# Antibody substitutions against a bacterial four-helix bundle protein

The target is a bacterial four-helix bundle protein, possibly a single domain of it, and the binder is an antibody Fv.

Target sequence: MKIQSYKDLIVWQKSMRLVTAVFELTSRFPQSELYGITSQMRRAAVSVPSNIAEASGRRSAKEYRQFYAISYGSVLELETQLLISQKLNFGDIHKYKDIYSLLIEVSKMLHVMTFDLRNKGLTTKHYDLSPKI

Starting design: VH: DVQLQESGPSLVKPSQTLSLTCSVTGDSVESDYWSWIRKFPGNRLEYMGFVLGGDSIKYNPSLKSRISITRDTSKNQYYLDLNSVTTEDTATYYCANTADGYWGQGTLVTVSA VL: DIVLTQSPATLSVTPGNSVSLSCRASQSVYDSLHWYQQKSHESPRLLIKYATELVSGIPSRFSGSGSGTDFTLSINSVETEDFGMYFCQQTMRFPVTFGGGTKLEIK

Backbone model:
């Protein structure tokens, strides 16, 4: 069976859109935050698809789950940072809705891949798993 | 095809609470931006506040805690309460999702003795 | 609060001619500036979002330009249905604020 690229994963595709949305939002944050919350949010956002891609290069189920767990942790970090930045009135008021929507979808898919895959005996077939499962 | 419709009294006495209902179809009040905006005589628009999701509520500071926006997800409605009204609160009141450009038809509320 | 100043207050135009409406913000709103049309007895209608993005279903004779503090709504070849009030709105800083409006009327 031909191994599919991580780029075919819906969770990776949506996480790439999440990155773009976070960079767009934070581009309007106060300049004083460039090395503060702006940098932190951008780093957390980029970590999400990066660790999904890293998981695809692993052959053991343990390493595979480790990278999905790191990606999931980055989603939780980003969610907290979005709540903080919104409370502080940073960025365009209406840009948060689309980011939260993407973040919720990605969060649900990563939760399944991190926790529900523990019981499936993952070995060499992790590329075939659909986020909808 | 999101639709919003305001309902409530057209006349309120000074010092009373103005209470309005917005009925929403085509989307859920559980998510997205749901706001109240008013247009004074003379065409001045004032953004009163919004709710977003369960916990994100913002009120215009100009309303000084007189405002409350709440929702009822079982009825798919959200509400405006404006306490201690005066004649200066006479305006056309709109419910809106301004993020996506959906507005109700507006309801004129007159505050008069 | 960010103050949005619209000019002119009234603009008279013969149908078929083109016009430009100005909105100036008291501080930078980046591209978080939106344009509405409101005709008599109607609710506001969103025309342009984020300074330049034409809303789906809005005629292509409408366009927006500008960034920062200076913004323009342009109407090429004004049609009779275009007469009414035009408002700008900023969403960069809460509270959301609106301009005082420009009335577009037949000359």
């Amino acid at each position: 069976m031909k191994i599919q690229s991580y780029k075919d994963l819906i969770v990776w595709q949506k996480s790439m859109r999440l990155v773009t949305a976070v960079f767009e939002l934070t581009s309007r944050f106060p300049q004083s935050e460039l090395y503060g919350i702006t940098s932190q949010m951008r780093r957390a956002a980029v970590s999400v698809p990066s660790n999904i891609a890293e998981a695809s290069g692993r052959r053991s189920a343990k390493e595979y789950r480790q990278f999905y767990a790191i990606s999931y942790g980055s989603v939780l970090e980003l969610e907290t940072q979005l709540l903080i930045s919104q409370k502080l009135n940073f960025g365009d008021i209406h840009k948060y809705k689309d980011i939260y929507s993407l973040l919720i979808e990605v969060s649900k898919m990563l939760h399944v891949m991190t926790f529900d895959l523990r019981n499936k005996g993952l070995t060499t077939k992790h590329y075939d798993l659909s986020p909808k499962i | 095809d999101v639709q919003l419709q305001e309902s409530g009294p057209s006349l309120v006495k000074p010092s009373q609470t103005l209470s309005l209902t917005c009925s929403v179809t085509g989307d859920s009040v559980e998510s997205d931006y749901w706001s109240w905006i008013r247009k004074f005589p003379g065409n001045r628009l004032e953004y009163m506040g919004f709710v977003l999701g369960g916990d994100s509520i913002k009120y215009n500071p100009s309303l000084k805690s007189r405002i409350s926006i709440t929702r009822d997800t079982s009825k798919n409605q959200y509400y405006l309460d404006l306490n201690s009204v005066t004649t200066e609160d006479t305006a056309t009141y709109y419910c809106a999702n301004t993020a996506d450009g959906y507005w109700g038809q507006g309801t004129l509320v007159t505050v008069s003795a | 609060d960010i103050v949005l100043t619209q000019s002119p207050a009234t603009l008279s135009v013969t149908p078929g001619n083109s016009v430009s409406l100005s909105c100036r913000a008291s501080q930078s709103v980046y591209d978080s500036l939106h344009w509405y049309q409101q005709k008599s007895h109607e609710s506001p209608r969103l025309l342009i979002k984020y300074a330049t993005e034409l809303v789906s279903g809005i005629p292509s004779r409408f366009s927006g330009s500008g960034s920062g503090t200076d913004f323009t709504l342009s109407i090429n070849s004004v049609e009779t249905e275009d007469f009414g009030m035009y408002f700008c709105q900023q969403t960069m800083r809460f509270p959301v604020t609106f301009g005082g409006g420009t009335k577009l009327e037949i000359k």

All structures and binding outcomes here are computed, not measured. H: marks heavy-chain residues, L: marks light-chain residues, and target residues have no prefix. Numbering is sequential along each chain.

The starting design sits over a target loop and the helix that follows it. L:Ser32, L:Tyr50 and L:Thr91 hydrogen-bond to the loop's Asp92, while H:Tyr33 lies against Ile93, His94 and Lys97. On either side are salt bridges, from L:Asp31 to Arg28 and from H:Asp32 and H:Asp100 to Lys97. CDR-H2 reaches Gln86, Asn89 and Tyr100.

## 1. H:A99Y and L:Y50V

Scoring places the H:A99Y and L:Y50V mutant below the starting design in predicted binding. In CDR-H3, H:Tyr99 keeps alanine's contact with His94, adds Lys97 and hydrogen-bonds to Asp98. In CDR-L2, however, the short L:Val50 loses tyrosine's hydrogen bond to Asp92 and its packing against Asp92 and Lys95. That loss may outweigh the gains, though the pairing leaves the cause open.

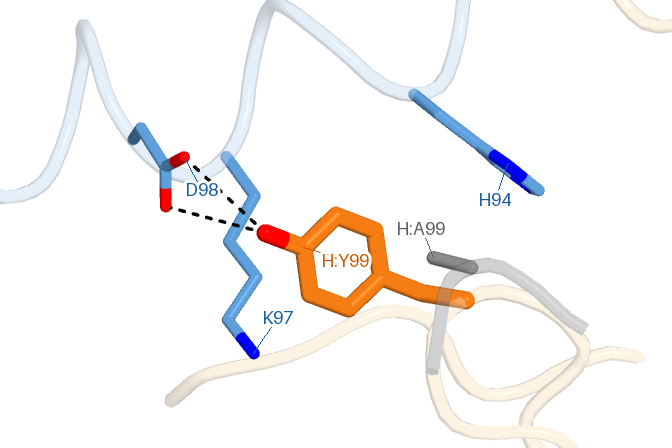
H:A99Y near His94, Lys97 and Asp98, with the old side chain gray, the new one orange and target residues blue. Here and below, any dashes link polar atoms that lie close in one sampled model; some don't hold up in repeat predictions, and the text doesn't count them.

## 2. L:Y50I and L:T91S

The binder with L:Y50I and L:T91S should bind far less avidly than the starting design. No reliable pose emerges. Both original residues hydrogen-bond to Asp92, and L:Thr91 in CDR-L3 also touches His94 and bonds backbone to backbone with Ile93. Isoleucine lacks a hydroxyl and serine lacks threonine's methyl group, so either could contribute.

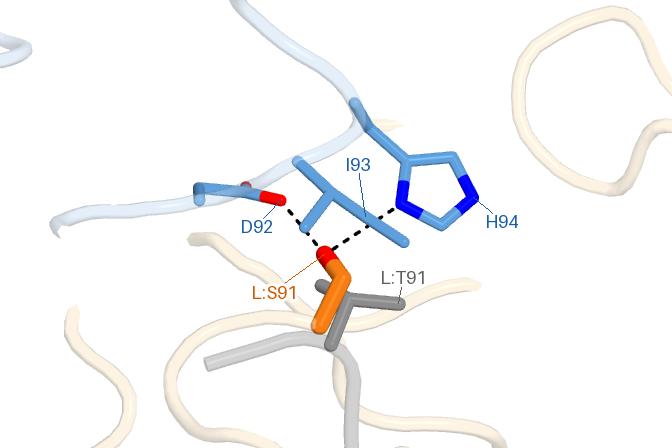
L:T91S beside Asp92, Ile93 and His94.

## 3. H:A99G

If the binder takes on H:A99G, its engagement will likely be impaired. Alanine rests against His94, whereas glycine only grazes it. Removing the methyl group probably costs useful packing and may loosen the loop.

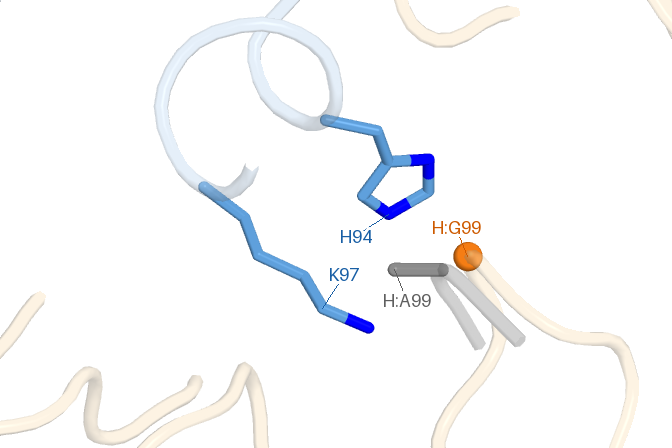
H:A99G with His94 and Lys97.

## 4. L:T91G

The CDR-L3 substitution L:T91G weakens predicted binding. The antibody adopts another pose, in which L:Gly91 brushes Ile10 and Met109 instead of holding Asp92, Ile93 and His94. Threonine therefore appears to help set the original placement.

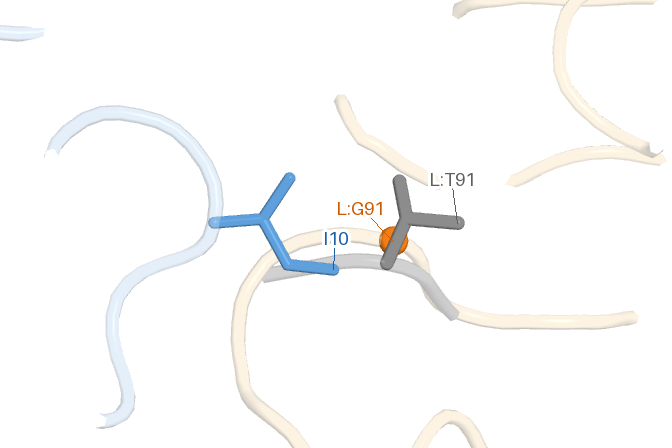
L:T91G near Ile10, with the old binder laid onto the new pose.

## 5. H:S56G

Scoring of H:S56G puts its predicted binding about level with the starting design. This CDR-H2 position loses its hydrogen bond to Gln86. The bond seems dispensable, perhaps because water can satisfy the same polar groups.

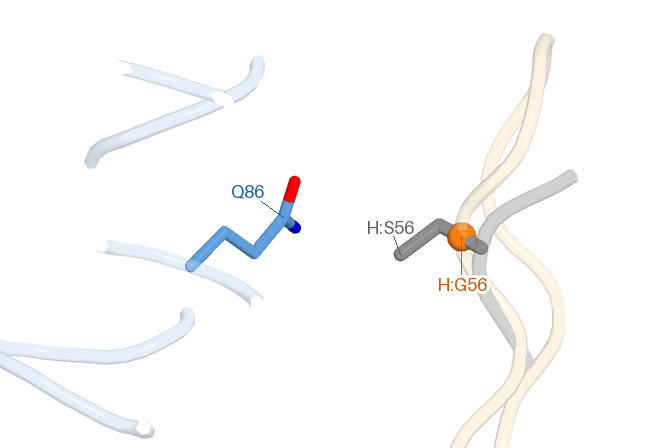
H:S56G beside Gln86.

## 6. H:D32W and L:T91L

With H:D32W and L:T91L, the binder is expected to bind much less avidly. It finds no dependable placement. Tryptophan in CDR-H1 removes a salt bridge to Lys97, and leucine removes a hydroxyl that serves Asp92. Both put hydrophobic bulk where a charged target residue had a partner, but their effects cannot be separated.

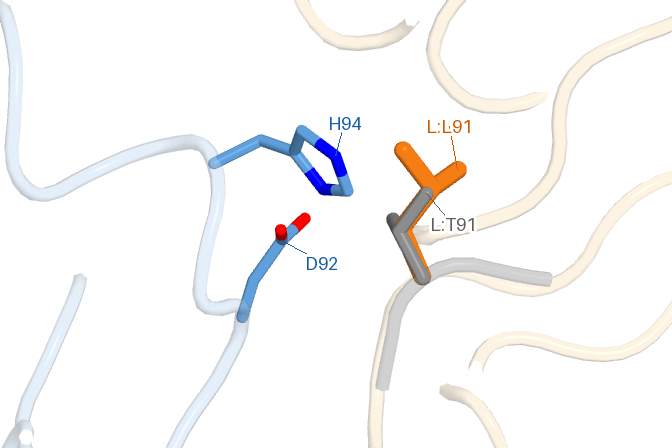
L:T91L with Asp92 and His94.

## 7. H:Y33S and L:T91E

If the binder takes on H:Y33S and L:T91E, its engagement will likely stay about the same. Yet the pose changes. Both positions leave the surface around Ile93 and His94: H:Ser33 in CDR-H1 skims Lys14 and Glu105, and L:Glu91 skims Ile10 and Met109. A similar result in another pose does not show that the original interface tolerates these substitutions.

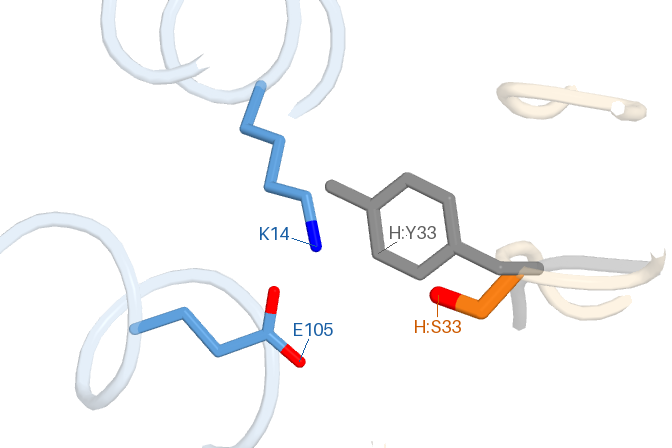
H:Y33S near Lys14 and Glu105, with the old binder laid onto the new pose.

## 8. H:A99S

H:A99S in CDR-H3 leaves predicted binding essentially as is. Serine preserves the packing on His94 that glycine gives up, which suggests a small side chain suffices. Its added hydrogen bond to Lys97 brings no clear benefit, and alanine stays.

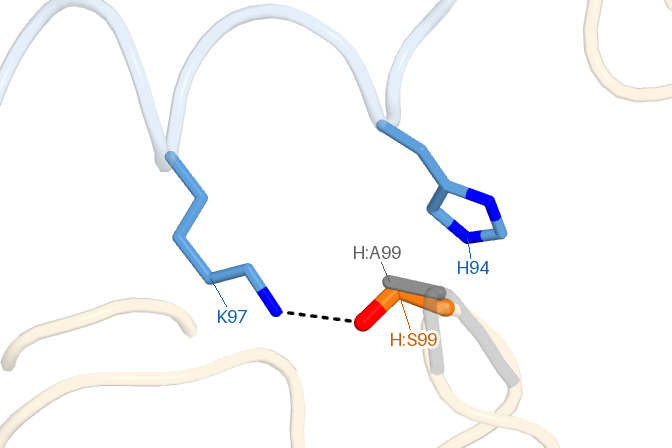
H:A99S with His94 and Lys97.

## 9. H:G54L

Scoring of H:G54L places its predicted binding above the starting design. Neither glycine nor leucine at this CDR-H2 position makes lasting target contact. Elsewhere, L:Phe94 gains a backbone hydrogen bond to Asn89 while H:Lys58 loses its bond to that residue. These contacts do not readily explain the gain. The mutant becomes the best design so far, and H:G54L is carried forward.

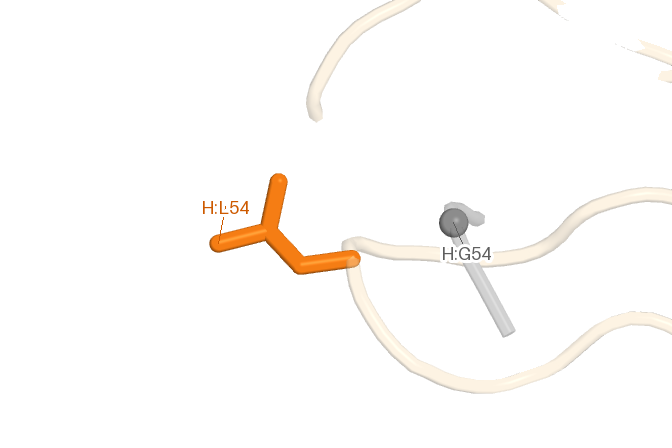
H:G54L, with no target residue close enough to be drawn.

## 10. L:Y50R

The binder with L:Y50R should bind less avidly than the best design so far. Arginine forms a salt bridge with Asp92 but brings its positive charge close to Lys95. Tyrosine's neutral ring and hydroxyl probably suit this pair of opposite charges better, hydrogen-bonding to one and packing against both.

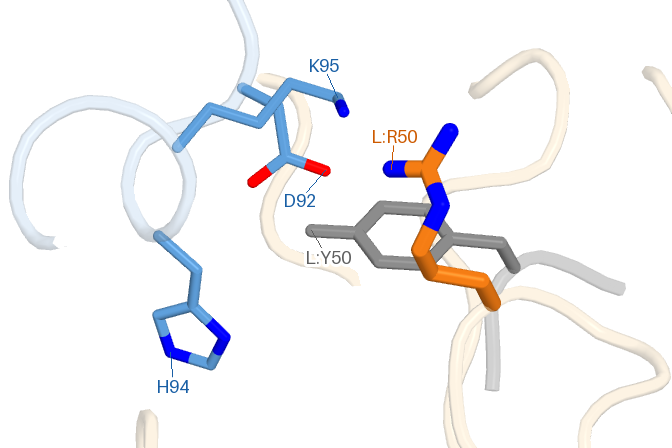
L:Y50R among Asp92, His94 and Lys95.

## 11. L:D31G

If the binder takes on L:D31G, its engagement will likely be severely impaired. Glycine removes the salt bridge from CDR-L1 to Arg28, and the model settles on no trustworthy pose. This single substitution suggests that the charge pair anchors the light chain.

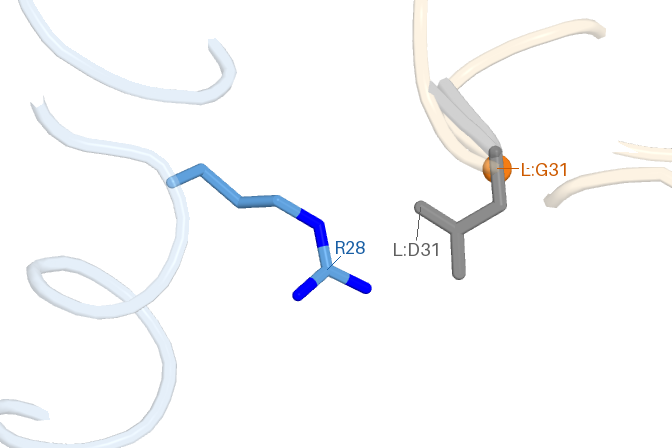
L:D31G beside Arg28.

## 12. H:D100Y

The CDR-H3 substitution H:D100Y leaves predicted binding about unchanged and is not kept. A hydrogen bond replaces the salt bridge to Lys97, and H:Tyr33 gains hydrogen bonds to the backbone of Tyr96 and Lys97. These may offset the lost charge, especially with H:Asp32 still available to the lysine.

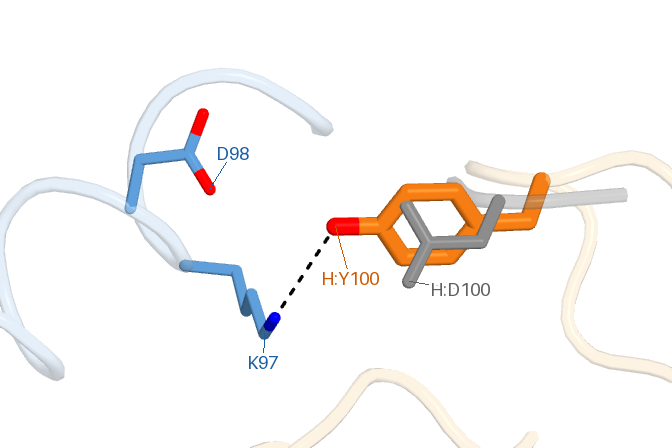
H:D100Y with Lys97 and Asp98.

## 13. L:D31F

Scoring of L:D31F puts its predicted binding below the best design so far. The antibody moves, and phenylalanine lies against Val112 instead of pairing with Arg28. Both removing the side chain and enlarging it disturb the pose, which points to the aspartate's charge as the useful feature.

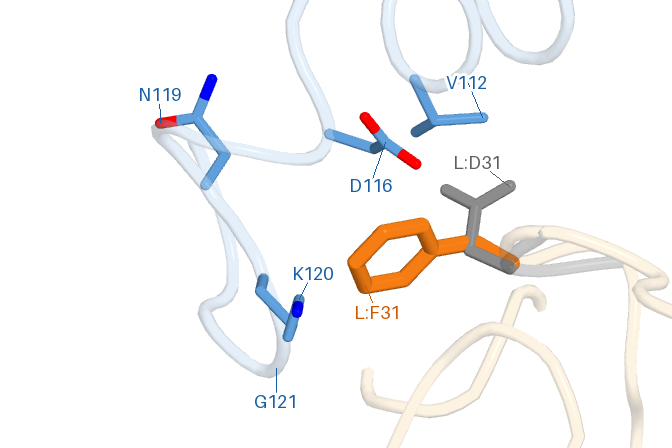
L:D31F near Val112, Asp116 and Lys120, with the old binder laid onto the new pose.

## 14. H:G53S and L:M92H

The binder with H:G53S and L:M92H should bind more avidly than the best design so far. H:Ser53 packs against Tyr100, where glycine made no stable contact, and neighboring H:Leu54 now meets Glu79, Tyr100 and Ile104. In CDR-L3, histidine only lightly touches Arg28, Gly91 and Asp92, whereas methionine packed against the first two. Broader CDR-H2 packing is a plausible explanation, but neither substitution is tested alone. Both are carried forward.

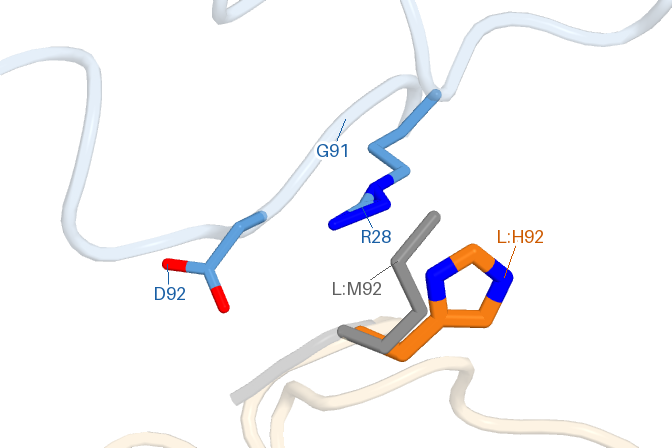
L:M92H with Arg28, Gly91 and Asp92.

## 15. H:L52K and L:Y50D

If the binder takes on H:L52K and L:Y50D, its engagement will likely fall sharply. No convincing pose is found. H:Leu52 in CDR-H2 had packed against Tyr96, Lys97 and Tyr100, while L:Tyr50 had hydrogen-bonded to Asp92. Each replacement could meet a like charge, lysine near Lys97 and aspartate near Asp92.

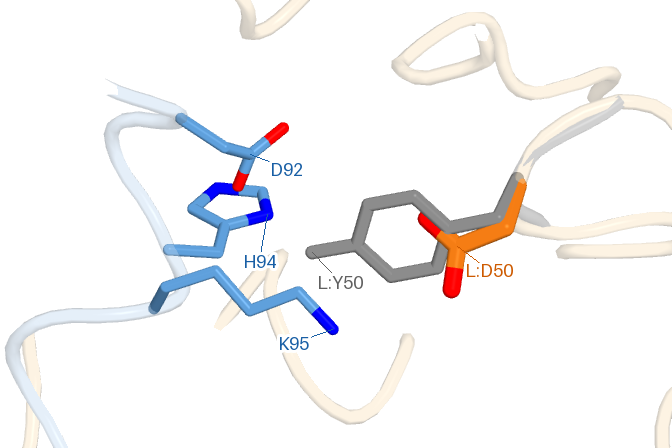
L:Y50D near Asp92, His94 and Lys95, with the mutant laid onto the earlier design's pose.

## 16. L:S32H and L:H92A

Together, L:S32H and L:H92A greatly weaken predicted binding. The complex has no well-defined arrangement. Histidine replaces the small CDR-L1 serine that hydrogen-bonds to Asp92 and may crowd that spot. Alanine shortens a side chain with only faint contacts to Arg28, Gly91 and Asp92. Either or both could be responsible.

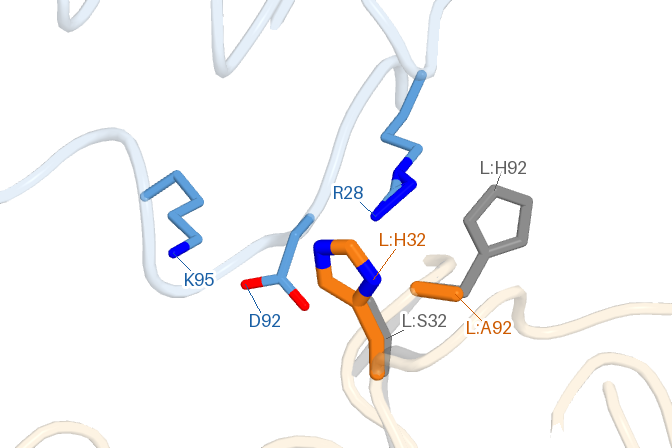
L:S32H and L:H92A near Arg28, Asp92 and Lys95, with the mutant laid onto the earlier design's pose.

## 17. H:Y33M

Scoring of H:Y33M places its predicted binding above the best design so far, and the substitution is kept. Methionine gives up tyrosine's hydrogen bond to the Ile93 backbone but still packs against Ile93, His94 and Lys97. H:Ala99 also gains contact with Lys97. A flexible nonpolar side chain may fit more closely here, while retaining bulk that the earlier serine lacked.

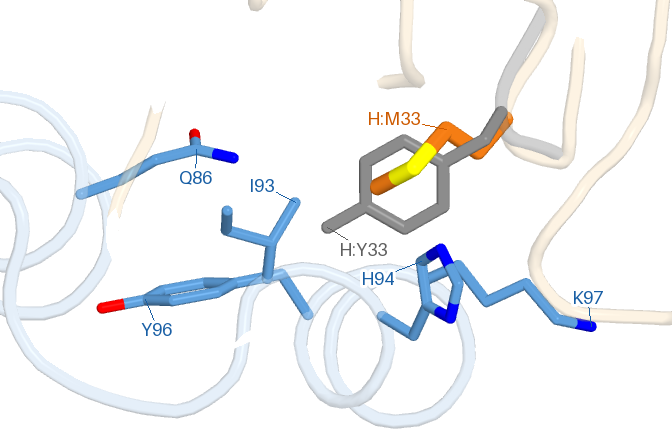
H:Y33M among Gln86, Ile93, His94, Tyr96 and Lys97.

## The resulting design

The best design overall carries H:Y33M, H:G53S, H:G54L and L:M92H. It is predicted to bind far better than the starting design, and its interface is modelled with confidence.

Final design: VH: DVQLQESGPSLVKPSQTLSLTCSVTGDSVESDMWSWIRKFPGNRLEYMGFVLSLDSIKYNPSLKSRISITRDTSKNQYYLDLNSVTTEDTATYYCANTADGYWGQGTLVTVSA VL: DIVLTQSPATLSVTPGNSVSLSCRASQSVYDSLHWYQQKSHESPRLLIKYATELVSGIPSRFSGSGSGTDFTLSINSVETEDFGMYFCQQTHRFPVTFGGGTKLEIK

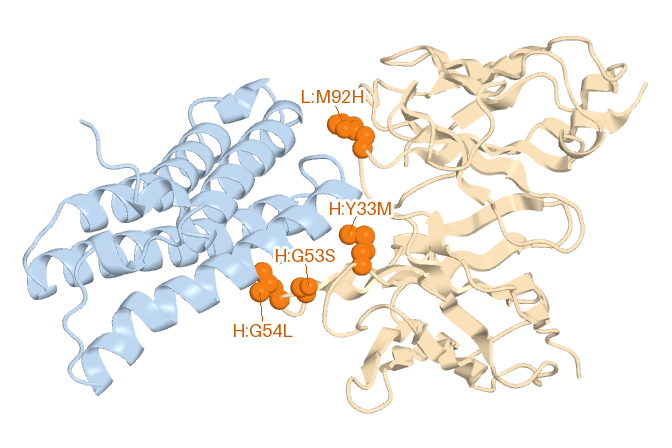
The whole final complex, with the target pale blue, the binder pale orange and side chains that differ from the start shown as orange spheres.

## What this target wants from a binder

The predictions favor an acidic L:Asp31 opposite Arg28 and neutral hydroxyl groups around Asp92, supplied by L:Ser32, L:Tyr50 and L:Thr91. Every mutant that replaces L:Tyr50 fares worse, and none that replaces L:Thr91 reliably keeps the pose. The evidence for L:Ser32 comes only from a paired substitution.

On the heavy chain, they favor nonpolar packing, with H:Met33 over Ile93, His94 and Lys97, and H:Leu52, H:Ser53 and H:Leu54 around Tyr100. A small alanine or serine at H:99 suits His94. H:Asp32 keeps Lys97 paired, while H:Ser56 and H:Asp100 each tolerate the one replacement tried.

The changes to avoid are those that remove the acid facing Arg28, put a charge between Asp92 and Lys95, or reduce L:Thr91 or H:Ala99 to glycine.